Side-chain swaps in a minibinder against a CUB domain-containing protein

The target was a CUB domain-containing protein from Endopterygota.

Target sequence: MQNAMQRIFETDGQLMPNKMCDYQFVSSQFTLQHGRFYSPRYPSSYPENIRCSYQFRARSKERIRLVFEELALEKGDISCLNRADLIKVHDGNDPSQPTIAVLCNEDSEVEVLSTGPDLYVDFVANSKWPGKGFKATFQFQPIDDNLAEPDKVVPGAVTGTSKHSLIGPAVSATSE

Starting binder, a 64-residue minibinder: QQAFFFPRENSRDYRLYVRAQRRVVRYQRQLLAQGMSEEEAFRKYQRLYRKFLRRLRRLIRRRQ

Structure prediction before any mutation:
């Protein structure tokens, strides 16, 4: 009984062939709909000069929610975009897609939500003083569009008779 | 979980959040396609997203 209760810090995705820390998480009827992922060597400090990717691919009627429960990267004073150790989150399936979060320094309970079925996490560690890294959860969330009545969403610009769409365009994503 | 509480999954507020986020990301994608740097496009995204989160958080507090 006691041996079955031992916890292990293992990333729940599939390690890509011939890769050290590049993972793919694919939603299907045969895969976990939620799980965990970690920086290399977590809970020990991550290695210097490493780059890991965590690539999430949901089904077309799903999105991805991430929660970085613990984040402890090398600390500094400059913008996260220019840090030697950082995490970039791209809303899509590759790093050319829009960046919707850039994480650095220390933080906890940072949530990031994709707008669609793909999310790409890029962890870059180039500093001389690696931190503890991160532990995070992921969840493939079904969209309730198969049960919801569709409403047209309009950003308050003149589009005729729409009265349900004035939620405004003012949204900014950040995790710092 | 200091600055923001996400609306309940699949709630009306959650759907509003997602639709608004999609619009801001679509805008960001257009800016990148027009040649804007990743950094500048991300800063514009952040500004709009923060404004939306403050508005949404206020609406949620008023209802309950």
């Amino acid at each position: 009984m006691q041996n079955a209760m031992q916890r292990i810090f293992e990333t729940d995705g599939q390690l890509m062939p011939n890769k050290m820390c590049d993972y793919q998480f694919v939603s299907s009827q045969f895969t976990l709909q939620h799980g965990r992922f970690y920086s290399p060597r977590y809970p020990s400090s991550y290695p210097e000069n490493i780059r890991c990717s965590y690539q999430f691919r949901a089904r077309s009627k799903e999105r991805i929610r991430l929660v970085f429960e613990e984040l402890a990267l090398e600390k500094g004073d400059i913008s996260c975009l220019n840090r030697a150790d950082l995490i970039k989150v791209h809303d899509g399936n590759d790093p050319s897609q829009p960046t919707i979060a850039v994480l650095c320094n220390e933080d906890s309970e940072v949530e990031v939500l994709s707008t669609g079925p793909d999310l790409y996490v890029d962890f870059v560690a180039n500093s001389k003083w690696p931190g503890k890294g991160f532990k995070a959860t992921f969840q493939f969330q079904p969209i309730d569009d198969n049960l919801a009545e569709p409403d047209k969403v309009v950003p308050g610009a003149v589009t005729g008779t729409s009265k349900h769409s004035l939620i405004g365009p003012a949204v900014s994503a950040t995790s710092e | 979980q200091q600055a923001f509480f996400f609306p309940r999954e699949n709630s009306r507020d959650y759907r509003l959040y997602v639709r608004a986020q999609r619009r801001v990301v679509r805008y960001q994608r257009q800016l990148l396609a027009q040649g804007m740097s990743e950094e500048e496009a991300f800063r514009k995204y952040q500004r709009l997203y923060r404004k939306f989160l403050r508005r949404l958080r206020r609406l949620i507090r008023r209802r309950q």

All structures and outcomes described here were computed predictions, and none was checked by experiment.

The first candidate introduced R29W, L32A and F42D into the starting binder and was predicted to lower binding sharply. Binder R29 and L32, on helix 1, had rested against target P98, with R29 also hydrogen bonding to Q97 and the D91 backbone. Binder F42, on helix 2, had covered target L81 and T99 through V102. The variant could not be placed reliably. A small, charged aspartate seemed a poor replacement for a ring on that largely nonpolar patch, but any of the three swaps could have contributed.

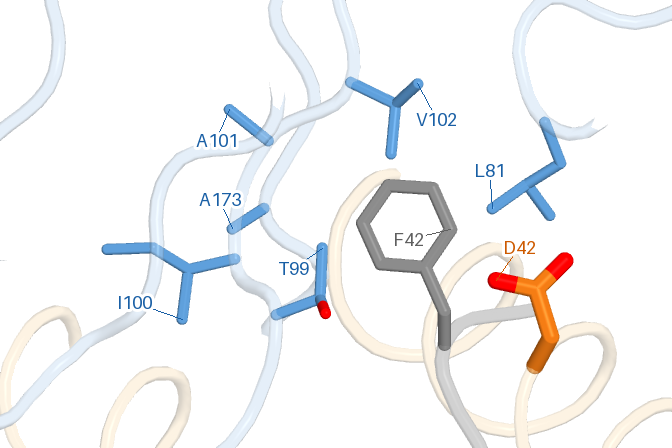
F42D near target L81 and T99 through V102, overlaid on the earlier pose, with the old side chain gray, the new one orange and target residues blue. The close-ups each come from a single predicted structure, whose polar contacts are dashed; a bond that most other predictions lack is treated as absent in the text.

With V25H and L48Y, binding was expected to fall far below that of the current lead, still the starting design. Binder V25 had sat on helix 1 against target D91, P98 and T115, whereas L48 on helix 2 had no lasting target contact. No dependable pose emerged. A larger, polar histidine may have fitted badly into the valine's space, although the tyrosine could also have disturbed the binder itself.

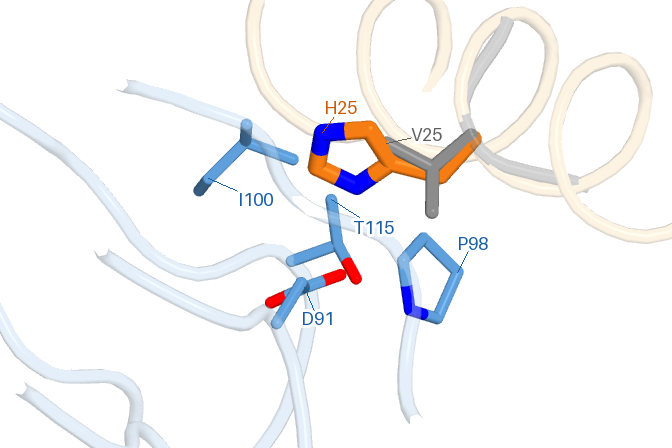
V25H, overlaid on the earlier pose, near target D91, P98, I100 and T115.

The pair L16I and Q46E was predicted to be about neutral for affinity. Neither position, one on each helix, held a steady target contact before or after, which may explain the tolerance. The binder shifted and its R23 gained a salt bridge to target D151, but the current lead was retained.

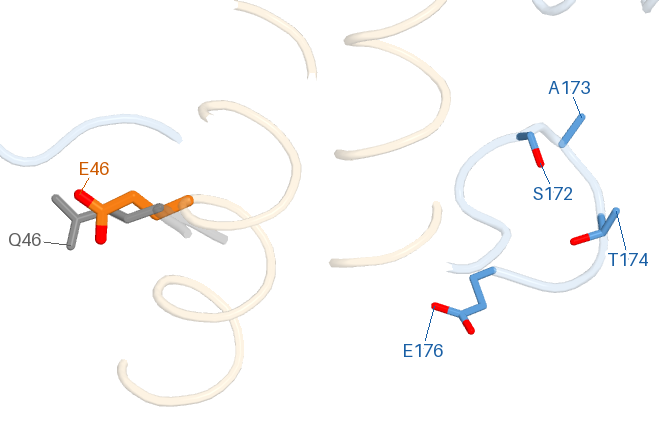
Q46E with target S172, A173, T174 and E176.

For the candidate with Y14V and L32F, modelled affinity sank far below the current lead. Binder Y14, on helix 1, had leaned on target L113 and hydrogen bonded to Q141, while L32 had touched target P98. Valine lacked the tyrosine's reach and hydroxyl, and phenylalanine demanded more room than leucine. With no trustworthy pose for the variant, these explanations could not be separated.

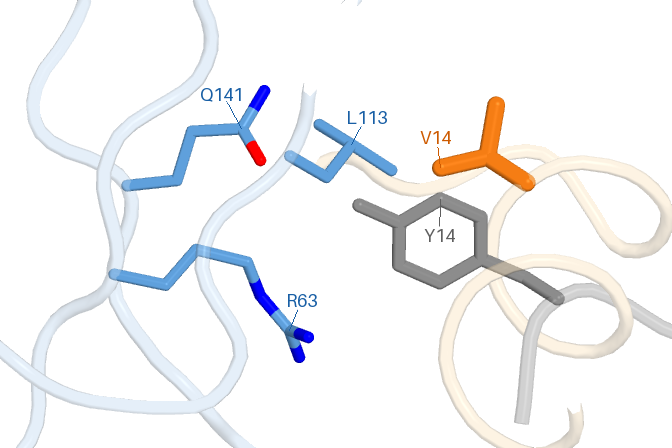
Y14V with target R63, L113 and Q141.

Computationally, the binder carrying E9D and R15M bound comparably to the current lead and did not replace it. In the binder's opening loop, the shorter D9 lost the hydrogen bonds E9 had made to target Q139 and Q141. On helix 1, M15 exchanged the arginine's salt bridge to target D144 for nonpolar contact with L147. The pose moved, binder Y17 left target L113, and binder R8 approached the similarly charged target R65. The lost polar contacts therefore appeared dispensable, or were offset by the new packing.

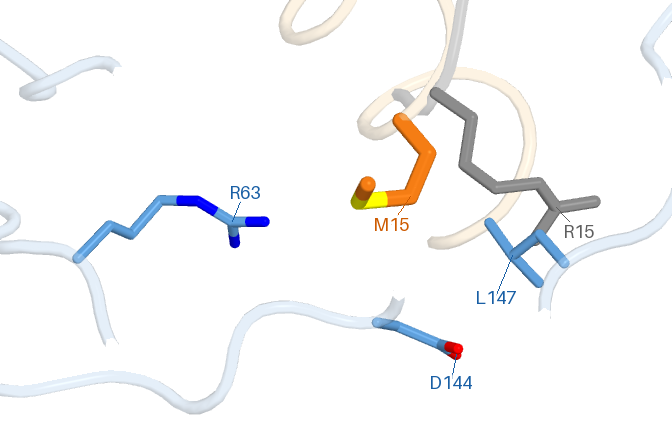
R15M with target R63, D144 and L147.

Introducing L16V, E38Y and Y45F was predicted to weaken binding greatly. On helix 2, binder E38 had formed a salt bridge with target K88 and a hydrogen bond with T99, and Y45 had lain against target I100. Binder L16 had no steady partner. The variant's position on the target was unresolved. Losing the charge that paired with K88 was a plausible cause, though it was not tested alone.

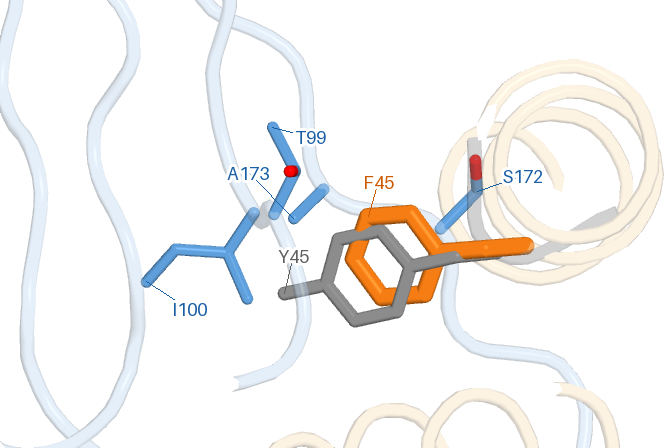
Y45F, overlaid on the earlier pose, near target T99, I100, S172 and A173.

When Y45F was paired with L48F, binding was expected to decrease relative to the current lead. Binder F45 kept the tyrosine's contact with target I100, and position 48 still had no regular contact. The pose shifted, but the contacts did not explain the decline.

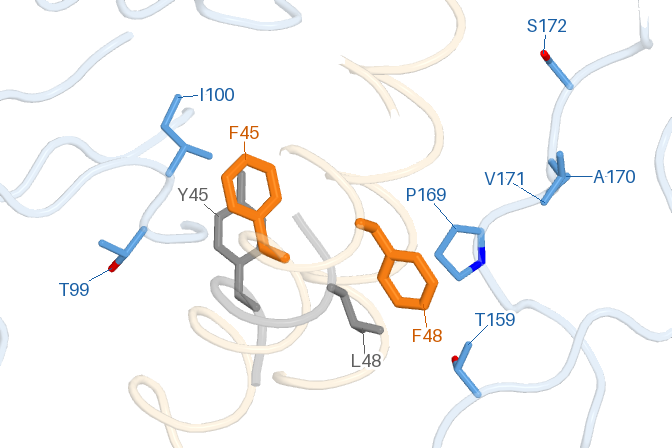
Y45F and L48F with target T99, I100, T159 and P169 through S172.

The combination of R23P and L48S was classed as reducing predicted affinity. Binder position 23 only grazed the target, at V153 and P169 before and at V153, V158 and T159 afterward, while S48 brushed target V158. Binder E38 gained packing against target K88 as the pose moved. Proline within helix 1 and serine in place of a helix-favoring leucine may have unsettled the binder's own structure.

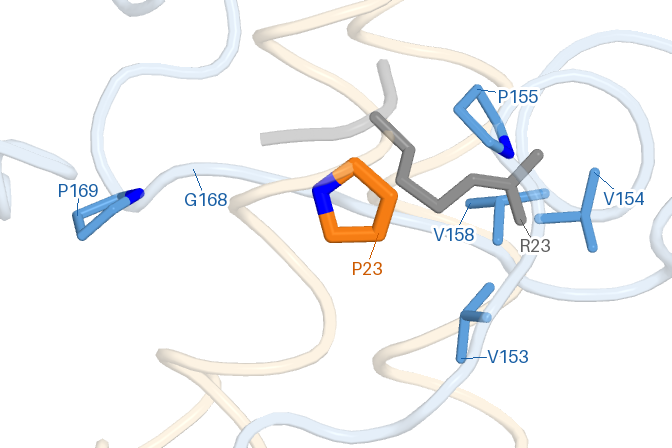
R23P with target V153 through P155, V158, G168 and P169.

With F5K and Y14E, modelled affinity rose above the current lead. Binder loop position 5 had no steady contact in either form. Binder E14 gave up the tyrosine's hydrogen bond to target Q141 but stayed against L113 and formed salt bridges with R63 and R65, despite the nearby negative charge of target E111. The pose adjusted, adding packing between binder E38 and target K88. Pairing an acid with two arginines was the likeliest source of the gain, although K5 could not be excluded. This candidate became the current lead.

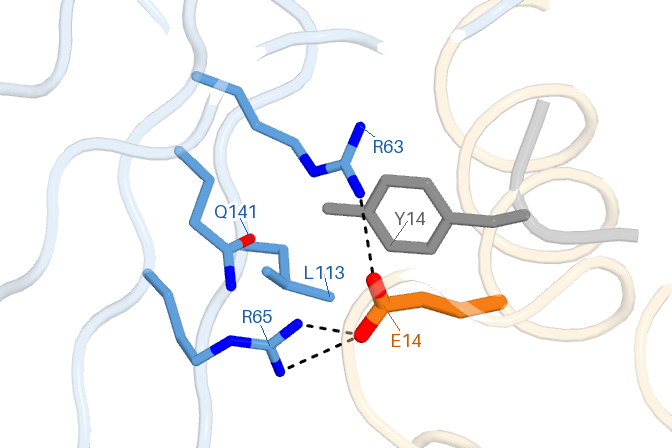
Y14E with target R63, R65, L113 and Q141.

In the calculations, the binder carrying E14M and L32A bound far less favorably than the current lead. In a shifted pose, binder M14 still touched target L113 but could not form the salt bridges to R63 and R65, and the short A32 no longer reached target P98. The result fitted a preference for negative charge at position 14, though the lost leucine contact may also have mattered.

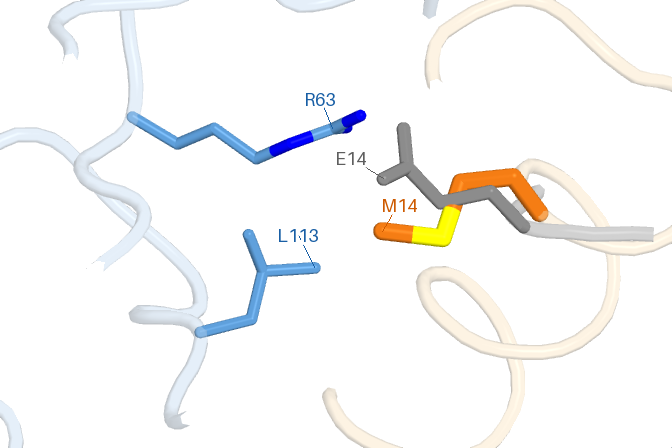
E14M near target R63 and L113, with the old binder overlaid on the new pose.

Introducing N10Q and E39W lowered predicted binding. Binder N10, in the loop, had lightly touched target R65 and Q141, whereas Q10 made no steady contact. On helix 2, W39 kept the glutamate's contact with target L81 and added V102 as the pose shifted. The extra nonpolar contact did not yield an overall gain, and the contacts left the reason unclear.

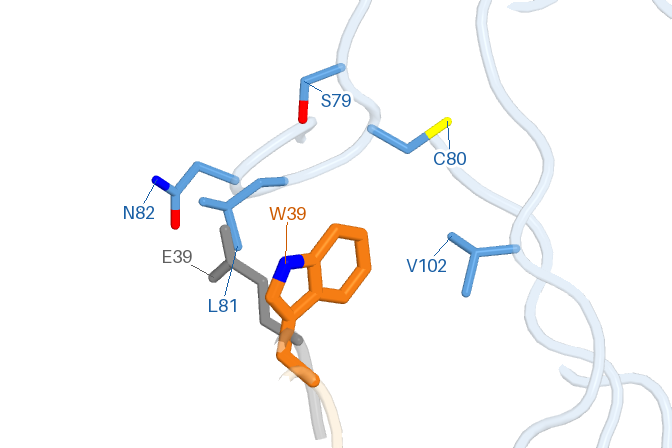
E39W with target S79 through N82 and V102.

Once Q28N and F42Y were made, binding was expected to increase over the current lead. On helix 1, the shorter N28 remained against target P98 but lost the hydrogen bond to the T99 backbone, and binder V25 slipped away from target T115. Binder Y42 preserved the ring's contacts with target L81 and T99 through V102 and added a hydrogen bond to the V102 backbone. A hydroxyl that anchored an already well-packed ring probably outweighed the losses, although neither swap was tried alone. Both were carried forward in the new current lead.

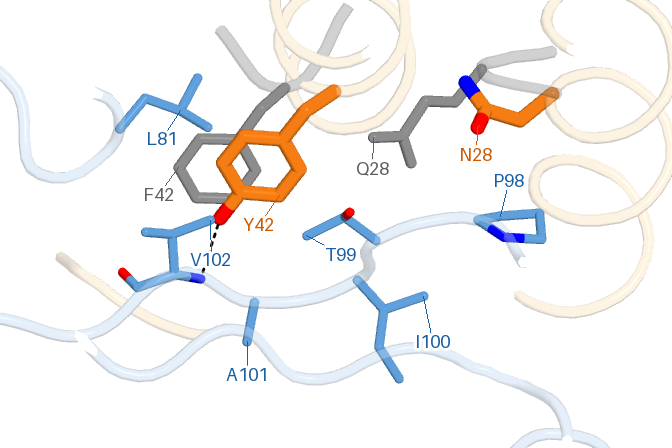
F42Y and Q28N with target L81 and P98 through V102.

The loop swaps F4I and F6I were predicted to reduce affinity. Binder position 4 still only skimmed target E111, and I6 touched target L113 as F6 had. The pose shifted and binder E9 lost its hydrogen bond to target Q141. Branched side chains may have seated the loop differently from flat rings, but the contacts offered little further explanation.

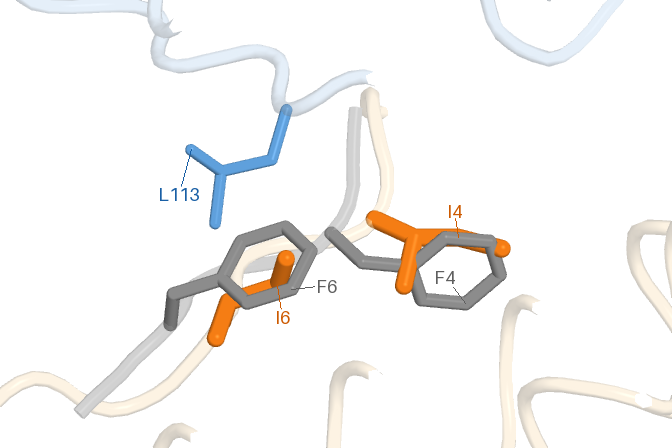
F6I and F4I near target L113, with the old binder overlaid on the new pose.

For A3V, V25I and R55F together, computed affinity dropped far below the current lead. Binder V3 lost the alanine's faint contacts with target V110 through V112, I25 added target I100 to its contacts with D91 and P98, and position 55 on helix 2 stayed unengaged. In the altered pose, binder N10 replaced E9 in hydrogen bonding to target Q141, and binder A20 met target I167. These changes did not account for so large a fall, though both enlargements of V25 had now appeared in much poorer candidates.

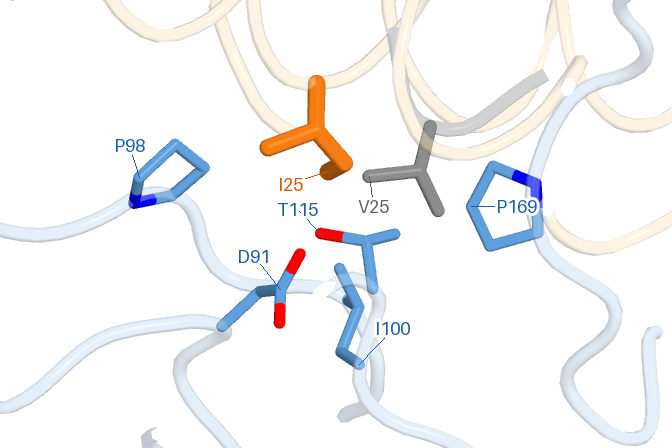
V25I with target D91, P98, I100, T115 and P169.

Computationally, the binder carrying A3H, F4I and Y45F bound more favorably than the current lead and replaced it. Binder H3 hydrogen bonded to target D107 and rested on V110, where alanine had scarcely reached. Binder I4 still grazed target E111, and F45 stayed on target I100. The shifted pose gained hydrogen bonds from binder E14 to target Q141 and binder Q21 to target D91, plus contact between binder V18 and target T115. Binder E9 and R29 lost their bonds to target Q141 and the D91 backbone, respectively. Since F4I and Y45F had also occurred in poorer candidates, the histidine's new foothold was the most plausible contributor, although it was not isolated.

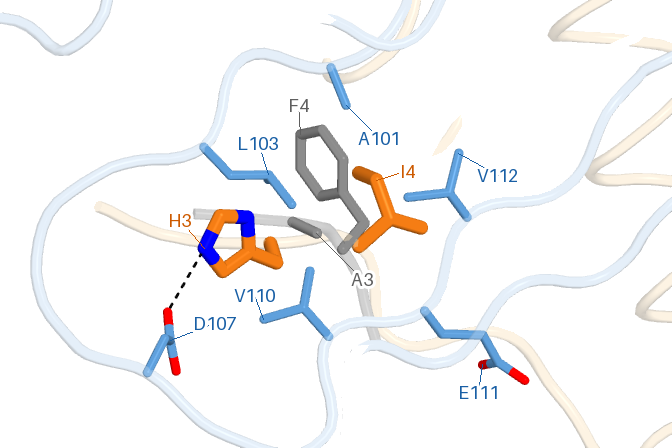
A3H and F4I with target A101, L103, D107 and V110 through V112.

Introducing Q1M, F6I and L59R was predicted to weaken binding relative to the current lead. Binder M1 lost the glutamine's slight contacts with target C80, V102 and D107, and position 59 on helix 2 remained unengaged. Binder I6 kept target E111 and L113, adding V112 and a backbone hydrogen bond to E111. As the pose moved, binder P7 formed a backbone hydrogen bond to target R65 and binder V18 reached target L113. The added contacts did not explain the decline, but F6I had again accompanied one.

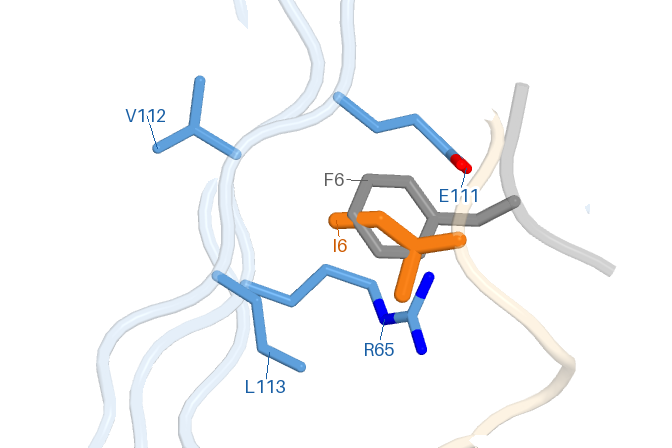
F6I with target R65 and E111 through L113.

The best design overall carried A3H, F4I, F5K, Y14E, Q28N, F42Y and Y45F. It was predicted to bind far better than the starting design, with a confidently modelled interface.

Final sequence: QQHIKFPRENSRDERLYVRAQRRVVRYNRQLLAQGMSEEEAYRKFQRLYRKFLRRLRRLIRRRQ

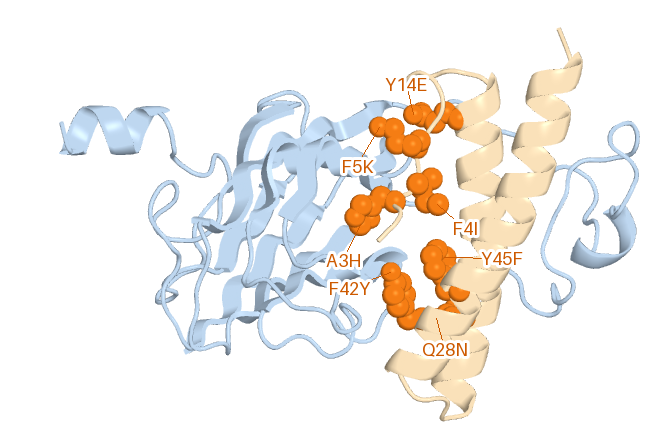
The final complex, with the target pale blue, the binder pale orange and side chains that differ from the start as orange spheres.

Taken together, and allowing that swaps were always made in groups, the predictions favored an acid at binder position 14 to pair with target R63 and R65. They favored an aromatic ring at position 42 over target L81 and T99 through V102, preferably tyrosine for its bond to the V102 backbone. In the loop, they favored histidine at position 3 beside target D107 and V110, and phenylalanine at position 6 against E111 and L113.

Around these positions, the favored binder kept a compact V25, together with N28, R29 and L32, against target P98. Its polar Q21 bonded to target D91 and the L113 backbone, its acidic E38 paired with target K88, and its ring at position 45 covered target I100. The predictions argued, more tentatively, for avoiding nonpolar residues at position 14, extra bulk at 25, an acid at 42, loss of charge at 38, proline within helix 1, and replacement of L32 or L48, even though L48 made no steady contact with the target.